# Shaping a nanobody against a VapC family toxin

Our target was a VapC family toxin from a type II toxin-antitoxin system of Methylococcaceae, with this sequence: MKHYLLDTNILIYYFNGNMECAVKDKVSKLIRESFQISIISKMEFLGFPFNLQERQKAEQFVECATIRSLSDEIVQHVIDIRKGKSIKLPDAIIAATAVQYSAILVTRNTKDFKALALETYNPFDGD

Our starting binder was this nanobody: QVQLVESGGGVVQPGRSLRLSCAASGFTEDIFRMGWYRQAPGKQRELVASIFGALSITNYADSVKGRFTISRDNSKNTMYLQMNSLKPEDTAVYYCATDVVDYETGRVPKHWGQGTQVTVSS

In silico complex, binder last:
Amino acid sequence: MKHYLLDTNILIYYFNGNMECAVKDKVSKLIRESFQISIISKMEFLGFPFNLQERQKAEQFVECATIRSLSDEIVQHVIDIRKGKSIKLPDAIIAATAVQYSAILVTRNTKDFKALALETYNPFDGD
Amino acid sequence: QVQLVESGGGVVQPGRSLRLSCAASGFTEDIFRMGWYRQAPGKQRELVASIFGALSITNYADSVKGRFTISRDNSKNTMYLQMNSLKPEDTAVYYCATDVVDYETGRVPKHWGQGTQVTVSS
């Protein structure tokens, strides 16, 4: 069984519905199989300027996810990733979380992660 | 950039209806929220109605609840404001607006249309 971890931007695209039906169907399938996000993605997602009704729905959506908190192992992965890479800390945490849980990182920005030993999947690619 | 074109304004008698349209083009995948604002002469611009994503989460100013309905046709990237039971107090320039995500900064700056006049008078 494949495990998927969604980056923050995928959460926003999916939640607001501004994606083609084919892309939404792909992401919905991944969520049904494995809905995992890093704690940093929860922080970034719920930090968007939602109004009251939107935030209530956004919180309900995130409650459906398995939230992967930081651990000593993830911290060590972050340190190792950043030694040789110019990568922003939030992205490094998300990548390290995907590595720790042997998850495919679902992201539109595969270029940001291409130098890492990490499998990525962009559901916006036409396949 | 997102570009917004409003239409459907006009002059109508009290109690009648109008439907405003806002067509969005450009980087529409980054649209976070769409909304209608209005500005009456001598007053500040105020939110009339907003709609978030395909979840159709809507918000209305109290003064228009039950009379106005916001909707969005995602296939045409077009937002509508159905305005029923119009009153003279609804006279204003109506502006379409979108909140667009800037993923580099995490900010959601607002973009405005040019406005369309709605006049309710006997």

Let's begin with the site. One side ran from target T8 to N18, along a helix and into a loop, with K24 nearby. The other stretched from target E44 to K57, where a loop displayed the nonpolar F48, P49 and F50 between helices bearing charged residues.

Every structure and outcome here was computed, and only experiments could confirm the effects on binding. Residues are numbered sequentially along each chain, so the nanobody follows no antibody numbering scheme. Each mutant was built from, and compared with, the best design so far, which I'll call the incumbent.

## 1. D30N+A54H+S56E

D30N+A54H+S56E came out behind the starting design in the prediction and was set aside. In the binder's CDR2, A54 had made a backbone-to-backbone hydrogen bond with target N16, while S56 had no lasting contact. In CDR1, D30 had only grazed target Y13 and N18. The mutant could not be placed reliably, and the old contacts did not reveal which mutation mattered.

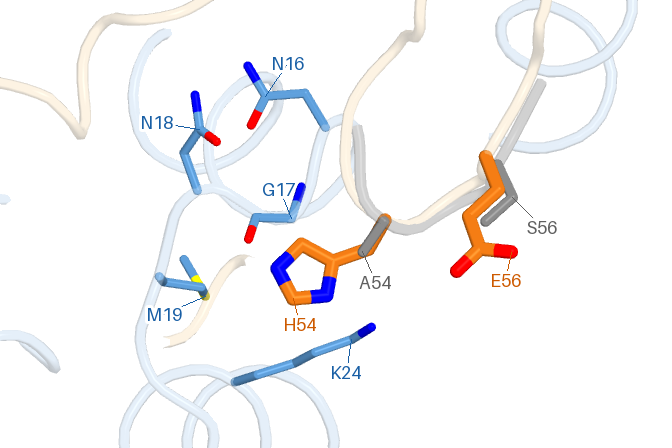
A54H+S56E near target N16, G17, N18 and K24, with old side chains in gray, new ones in orange and target residues in blue. Throughout, dashed lines are the polar contacts of just the one model drawn; the text goes by what most predictions agree on, which may be fewer bonds.

## 2. I57D+T58S

I57D+T58S scored far below the incumbent. I57, in the binder's CDR2, had rested against target Q53, E54 and K57, and binder T58 had just brushed Q53. Those target side chains have polar tips, but their carbon stems can support an isoleucine. Aspartate plausibly gave up that packing and brought a negative charge near target E54, though no dependable structure emerged to check this.

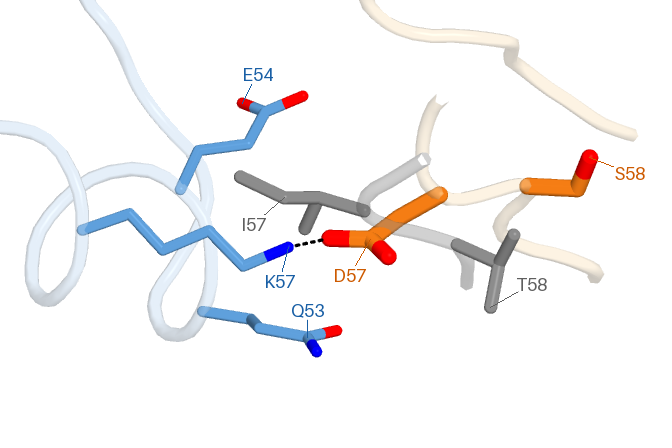
I57D+T58S beside target Q53, E54 and K57.

## 3. I31H+Y103S

The calculation strongly disfavored I31H+Y103S. Binder I31, in CDR1, had hydrogen-bonded through its backbone to target N16 and N18, and binder Y103, in CDR3, had lain against target N9, I12 and Y13. Histidine could in principle keep backbone bonds, whereas serine could hardly cover the surface of an aromatic ring. That made Y103S the likelier cause, but the two came together and the new arrangement was uncertain.

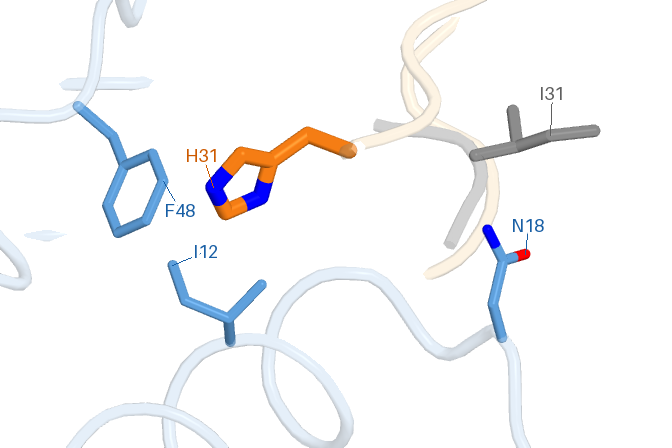
I31H laid onto the incumbent's pose, with target I12, N18 and F48.

## 4. F32V+F52L

F32V+F52L was predicted to be highly deleterious. F32, in CDR1, had packed against target F48, P49 and F50, while F52, in CDR2, had spanned the site by touching target F15, N16, F50 and E54. Both replacements were still hydrophobic, yet no convincing complex was found. The size and flat shape of at least one ring may therefore have mattered.

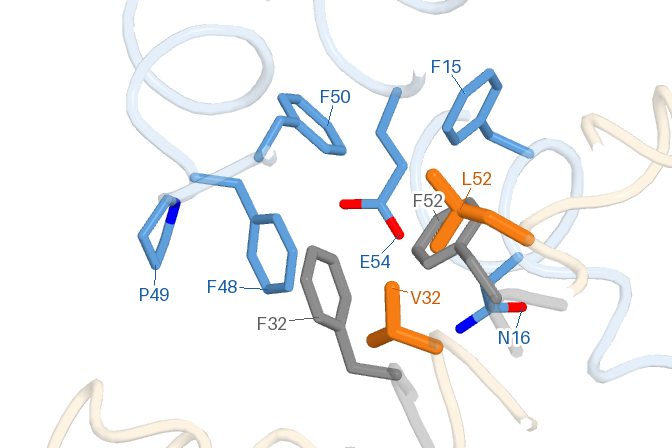
F32V+F52L among target F15, N16, F48, P49, F50 and E54.

## 5. L55V+I57E

With L55V+I57E, the design fell far behind in the prediction. Binder L55, in CDR2, had made only glancing contact with target F15. The mutant had no well-defined placement, but notice that binder position 57 had again turned acidic beside target Q53, E54 and K57. Repulsion from E54 or poorer packing may have outweighed any attraction to K57, and the shorter valine could also have contributed.

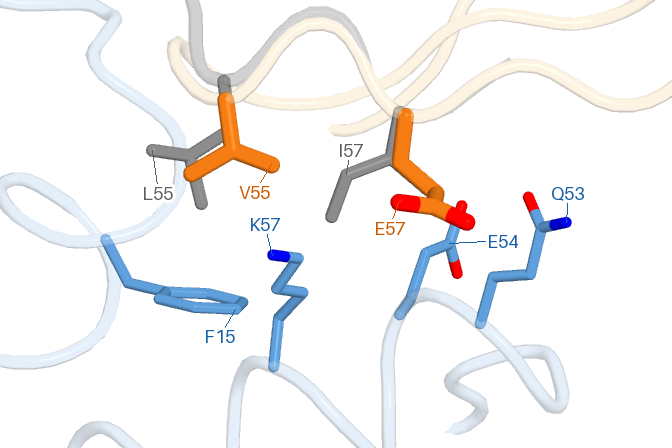
L55V+I57E superimposed on the incumbent's pose, with target F15, Q53, E54 and K57.

## 6. I31Y+F52Y

I31Y+F52Y scored far below the incumbent. At binder position 52, the only addition was a hydroxyl, on a ring that had sat against target F15 and its neighbors. Burying a hydroxyl without a partner is costly. Equally, a bulky ring at binder position 31 might have disturbed the backbone bonds to target N16 and N18. Without a trustworthy structure, both explanations remained guesses.

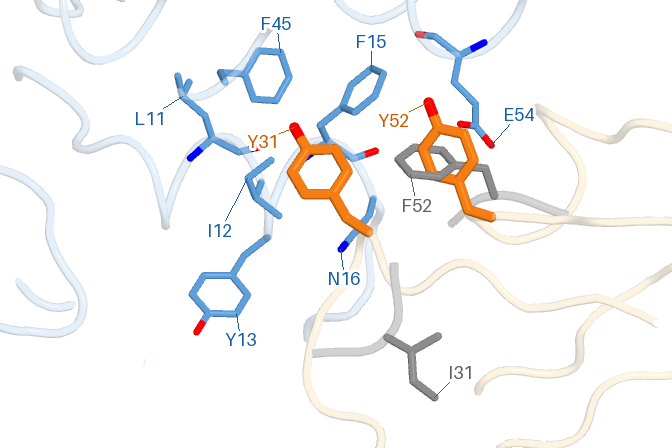
I31Y+F52Y laid onto the incumbent's pose, with target I12, Y13, F15, N16, F45 and E54.

## 7. V101D+G106I

V101D+G106I was heavily disfavored by the calculation. Both CDR3 positions had faced target F48, with V101 packed against it and G106 at the edge of contact. A carboxylate is a poor partner for a phenyl ring's face, and a branched isoleucine restricts a loop far more than glycine does. Either could have hurt, and the mutant's contacts were unresolved.

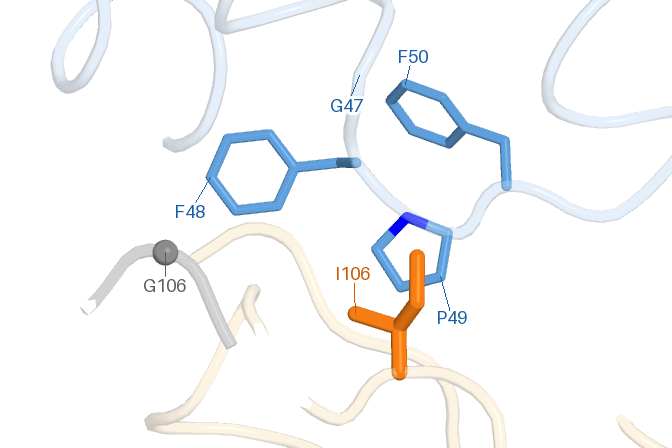
G106I overlaid on the incumbent's pose, next to target G47, F48, P49 and F50.

## 8. E29P+D30S+I57L

E29P+D30S+I57L came out behind in the prediction. Binder E29, in CDR1, had formed a salt bridge with target R108, which proline could not make. Leucine kept binder position 57 nonpolar, and the setback was smaller than in the mutants with an acid there. That fit a preference for hydrocarbon beside target Q53, E54 and K57, although the accompanying mutations differed and the placement was unreliable.

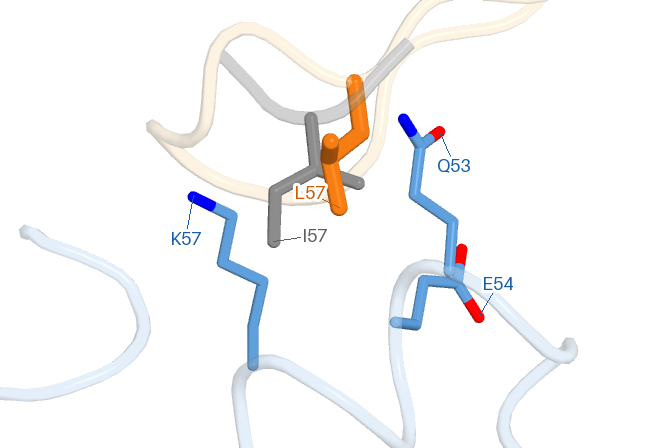
I57L alongside target Q53, E54 and K57.

## 9. R33V+A54T+L55S

The prediction put R33V+A54T+L55S far behind the incumbent. Binder R33, in CDR1, had hydrogen-bonded to the backbone of target P49 and formed a salt bridge with target E54. Valine had neither the reach nor the charge for those jobs. This was a plausible cause, but CDR2 had also changed beside target F15 and N16, and no clear binding mode was found.

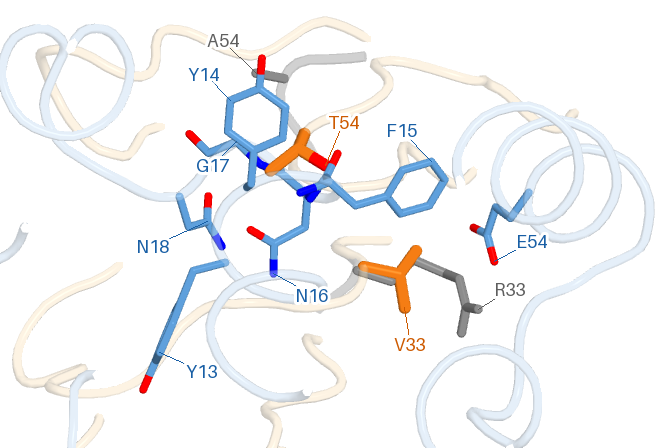
R33V+A54T laid onto the incumbent's pose, with target Y13 through N18 and E54.

## 10. R33H+A54Y

R33H+A54Y was predicted to be strongly deleterious. Histidine is shorter than arginine and mostly uncharged at neutral pH, so it probably could not maintain the links to target P49 and E54. Tyrosine, meanwhile, put a large ring where the binder's backbone had met target N16. The new complex was too uncertain to separate these effects.

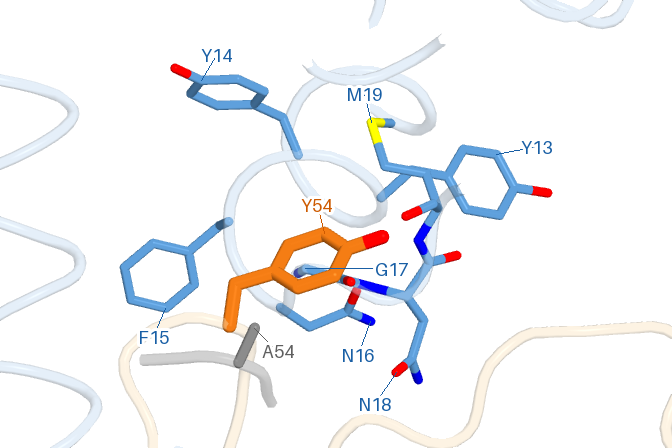
A54Y superimposed on the incumbent's pose, with target Y13 through M19.

## 11. T58Y+Y103T

T58Y+Y103T scored far below the incumbent, which was still the starting design. Binder T58 had scarcely reached target Q53, whereas binder Y103 had covered target N9, I12 and Y13. As with serine, a small polar residue at position 103 went with the loss of a credible pose. This suggested that the ring mattered, though neither replacement was tested alone.

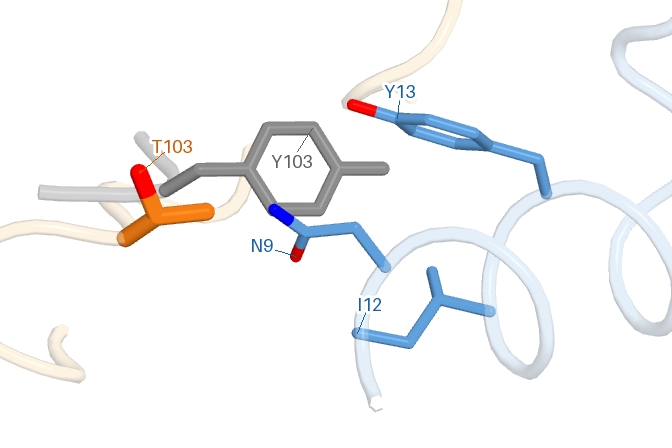
Y103T beside target N9, I12 and Y13.

## 12. G106R+K110Q

G106R+K110Q came out far ahead in the prediction, and both mutations were carried forward. Where glycine had only skimmed target F48, arginine reached out from CDR3 to pack against target T8, E44 and F48. It also hydrogen-bonded to target N9 and formed salt bridges with target E44 and D91. A long side chain with a positive tip suited this acidic patch.

Nearby, binder V101 gained packing against target I12, and binder Y103 gained a backbone hydrogen bond to target N9. Binder position 110 had no persistent contact before or after, so the structure pointed to the arginine, although no mutant isolated it.

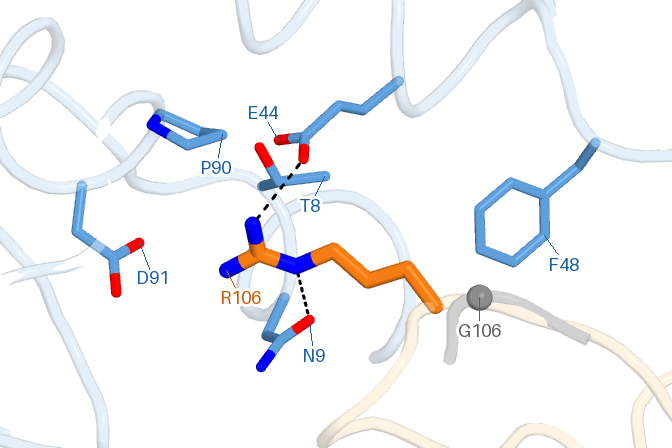
G106R among target T8, N9, E44, F48, P90 and D91.

## 13. D30N+A54H+P109Y

The calculation favored D30N+A54H+P109Y, which became the incumbent. Binder A54 had touched target G17 and shared a backbone hydrogen bond with target N16. Histidine gave up that bond, kept G17 and reached target K24, adding both packing and a hydrogen bond, which a neutral imidazole can accept from lysine. Binder N30 touched target N18 more lightly than D30 had, and position 109, in CDR3, stayed out of steady contact.

Elsewhere, binder Y103 gained packing and a hydrogen bond with target N18, binder F32 traded target P49 and F50 for N16, and binder V101 lost target I12. Recall that D30N and A54H had scored below the start when combined with S56E. The difference could have come from the third mutation or from the altered CDR3 they now accompanied.

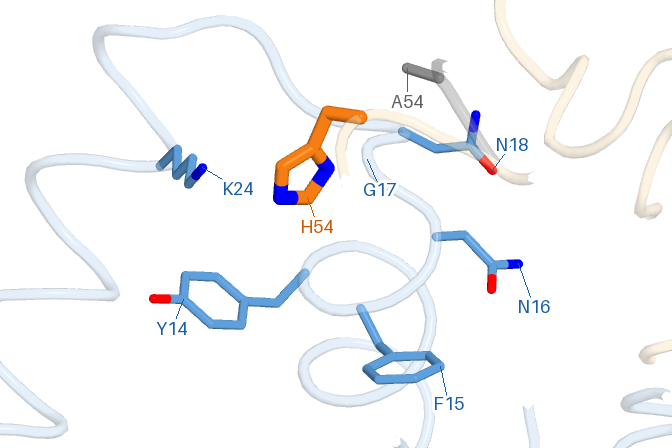
A54H with target N16, G17, N18 and K24.

## 14. G53T+V100I

G53T+V100I was predicted to be beneficial, and both mutations were kept. G53, in CDR2, had lightly touched target N16, but threonine made no steady contact, and neither did the old or new residue at CDR3 position 100. Binder H54 gained packing against target N16, while binder F52 lost target F50. These contacts did not really explain the gain, which may have come indirectly through loop shape.

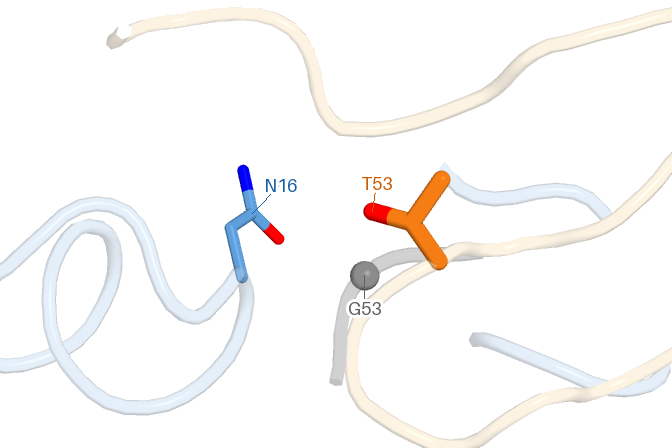
G53T near target N16.

## 15. R33N+R106T

R33N+R106T scored far below the incumbent and was dropped. Binder R33 had engaged target E54 and the backbone of P49. Binder R106 had by now lain along target T8 and I12, with a hydrogen bond to N9 and a salt bridge to E44. Short, neutral replacements could preserve neither salt bridge, which plausibly explained why the mutant found no settled position.

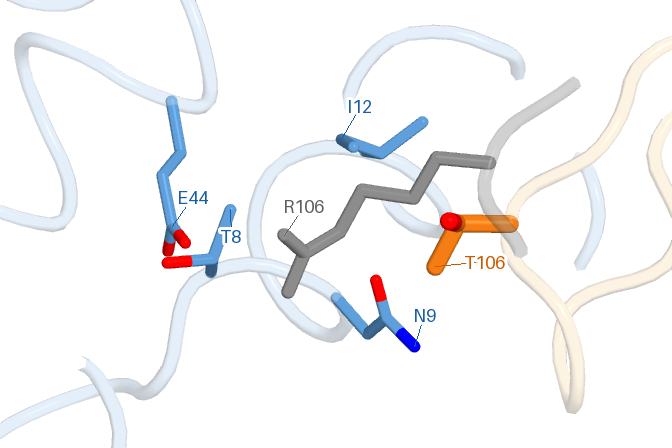
R106T laid onto the incumbent's pose, with target T8, N9, I12 and E44.

## 16. H54I+L55D

H54I+L55D was strongly disfavored by the calculation, so the incumbent stayed. Binder H54 had nestled against target N16, G17 and K24, and binder L55 had come to rest on target F15. Isoleucine's side chain could not keep the hydrogen bond to K24, and aspartate offered charge to a nonpolar ring. Either might have been responsible, as the new contacts could not be established.

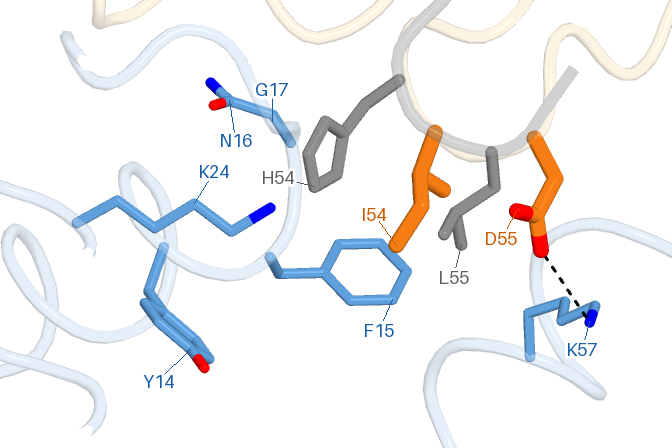
H54I+L55D near target F15, N16, G17, K24 and K57.

## What this target wanted

The best design was the mutant from step 14, which came out far ahead of the start and had a confidently predicted interface. It carried D30N+G53T+A54H+V100I+G106R+P109Y+K110Q, giving this sequence: QVQLVESGGGVVQPGRSLRLSCAASGFTENIFRMGWYRQAPGKQRELVASIFTHLSITNYADSVKGRFTISRDNSKNTMYLQMNSLKPEDTAVYYCATDIVDYETRRVYQHWGQGTQVTVSS

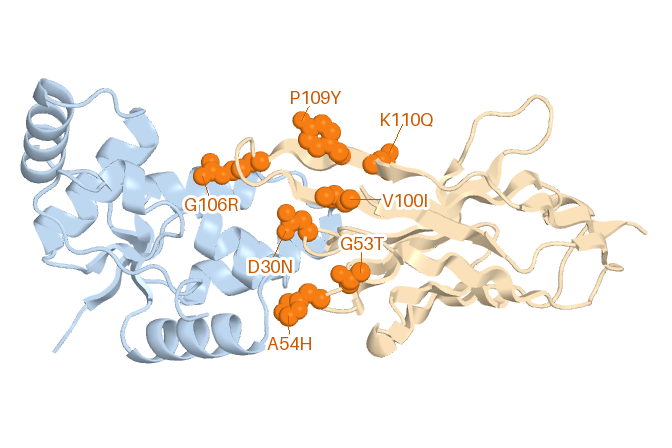
The whole final complex, with the target in pale blue, the binder in pale orange and side chains that differ from the start as orange spheres.

So what should you take away? Mutations always came in groups, so each preference is an inference. The predictions favored arginines at binder positions 33 and 106, long and positive enough to reach target E54 and E44 while hydrogen-bonding nearby. They also favored keeping the binder's aromatic rings: F32 against target N16 and F48, F52 against target F15, N16 and E54, and Y103 against target I12, Y13 and N18.

Around these, the favored design kept nonpolar side chains, with binder V101 and V108 on target F48, binder L55 on target F15, and binder I57 along target Q53, E54 and K57. The backbone of binder E29 and I31 bonded to target N18. Histidine at binder position 54 reached target K24, though its value seemed to depend on the mutations around it.

As for what to avoid, the predictions went against mutants that put acids at binder positions 55, 57 or 101, shrank the aromatic residues, or replaced the interface arginines with shorter, neutral side chains.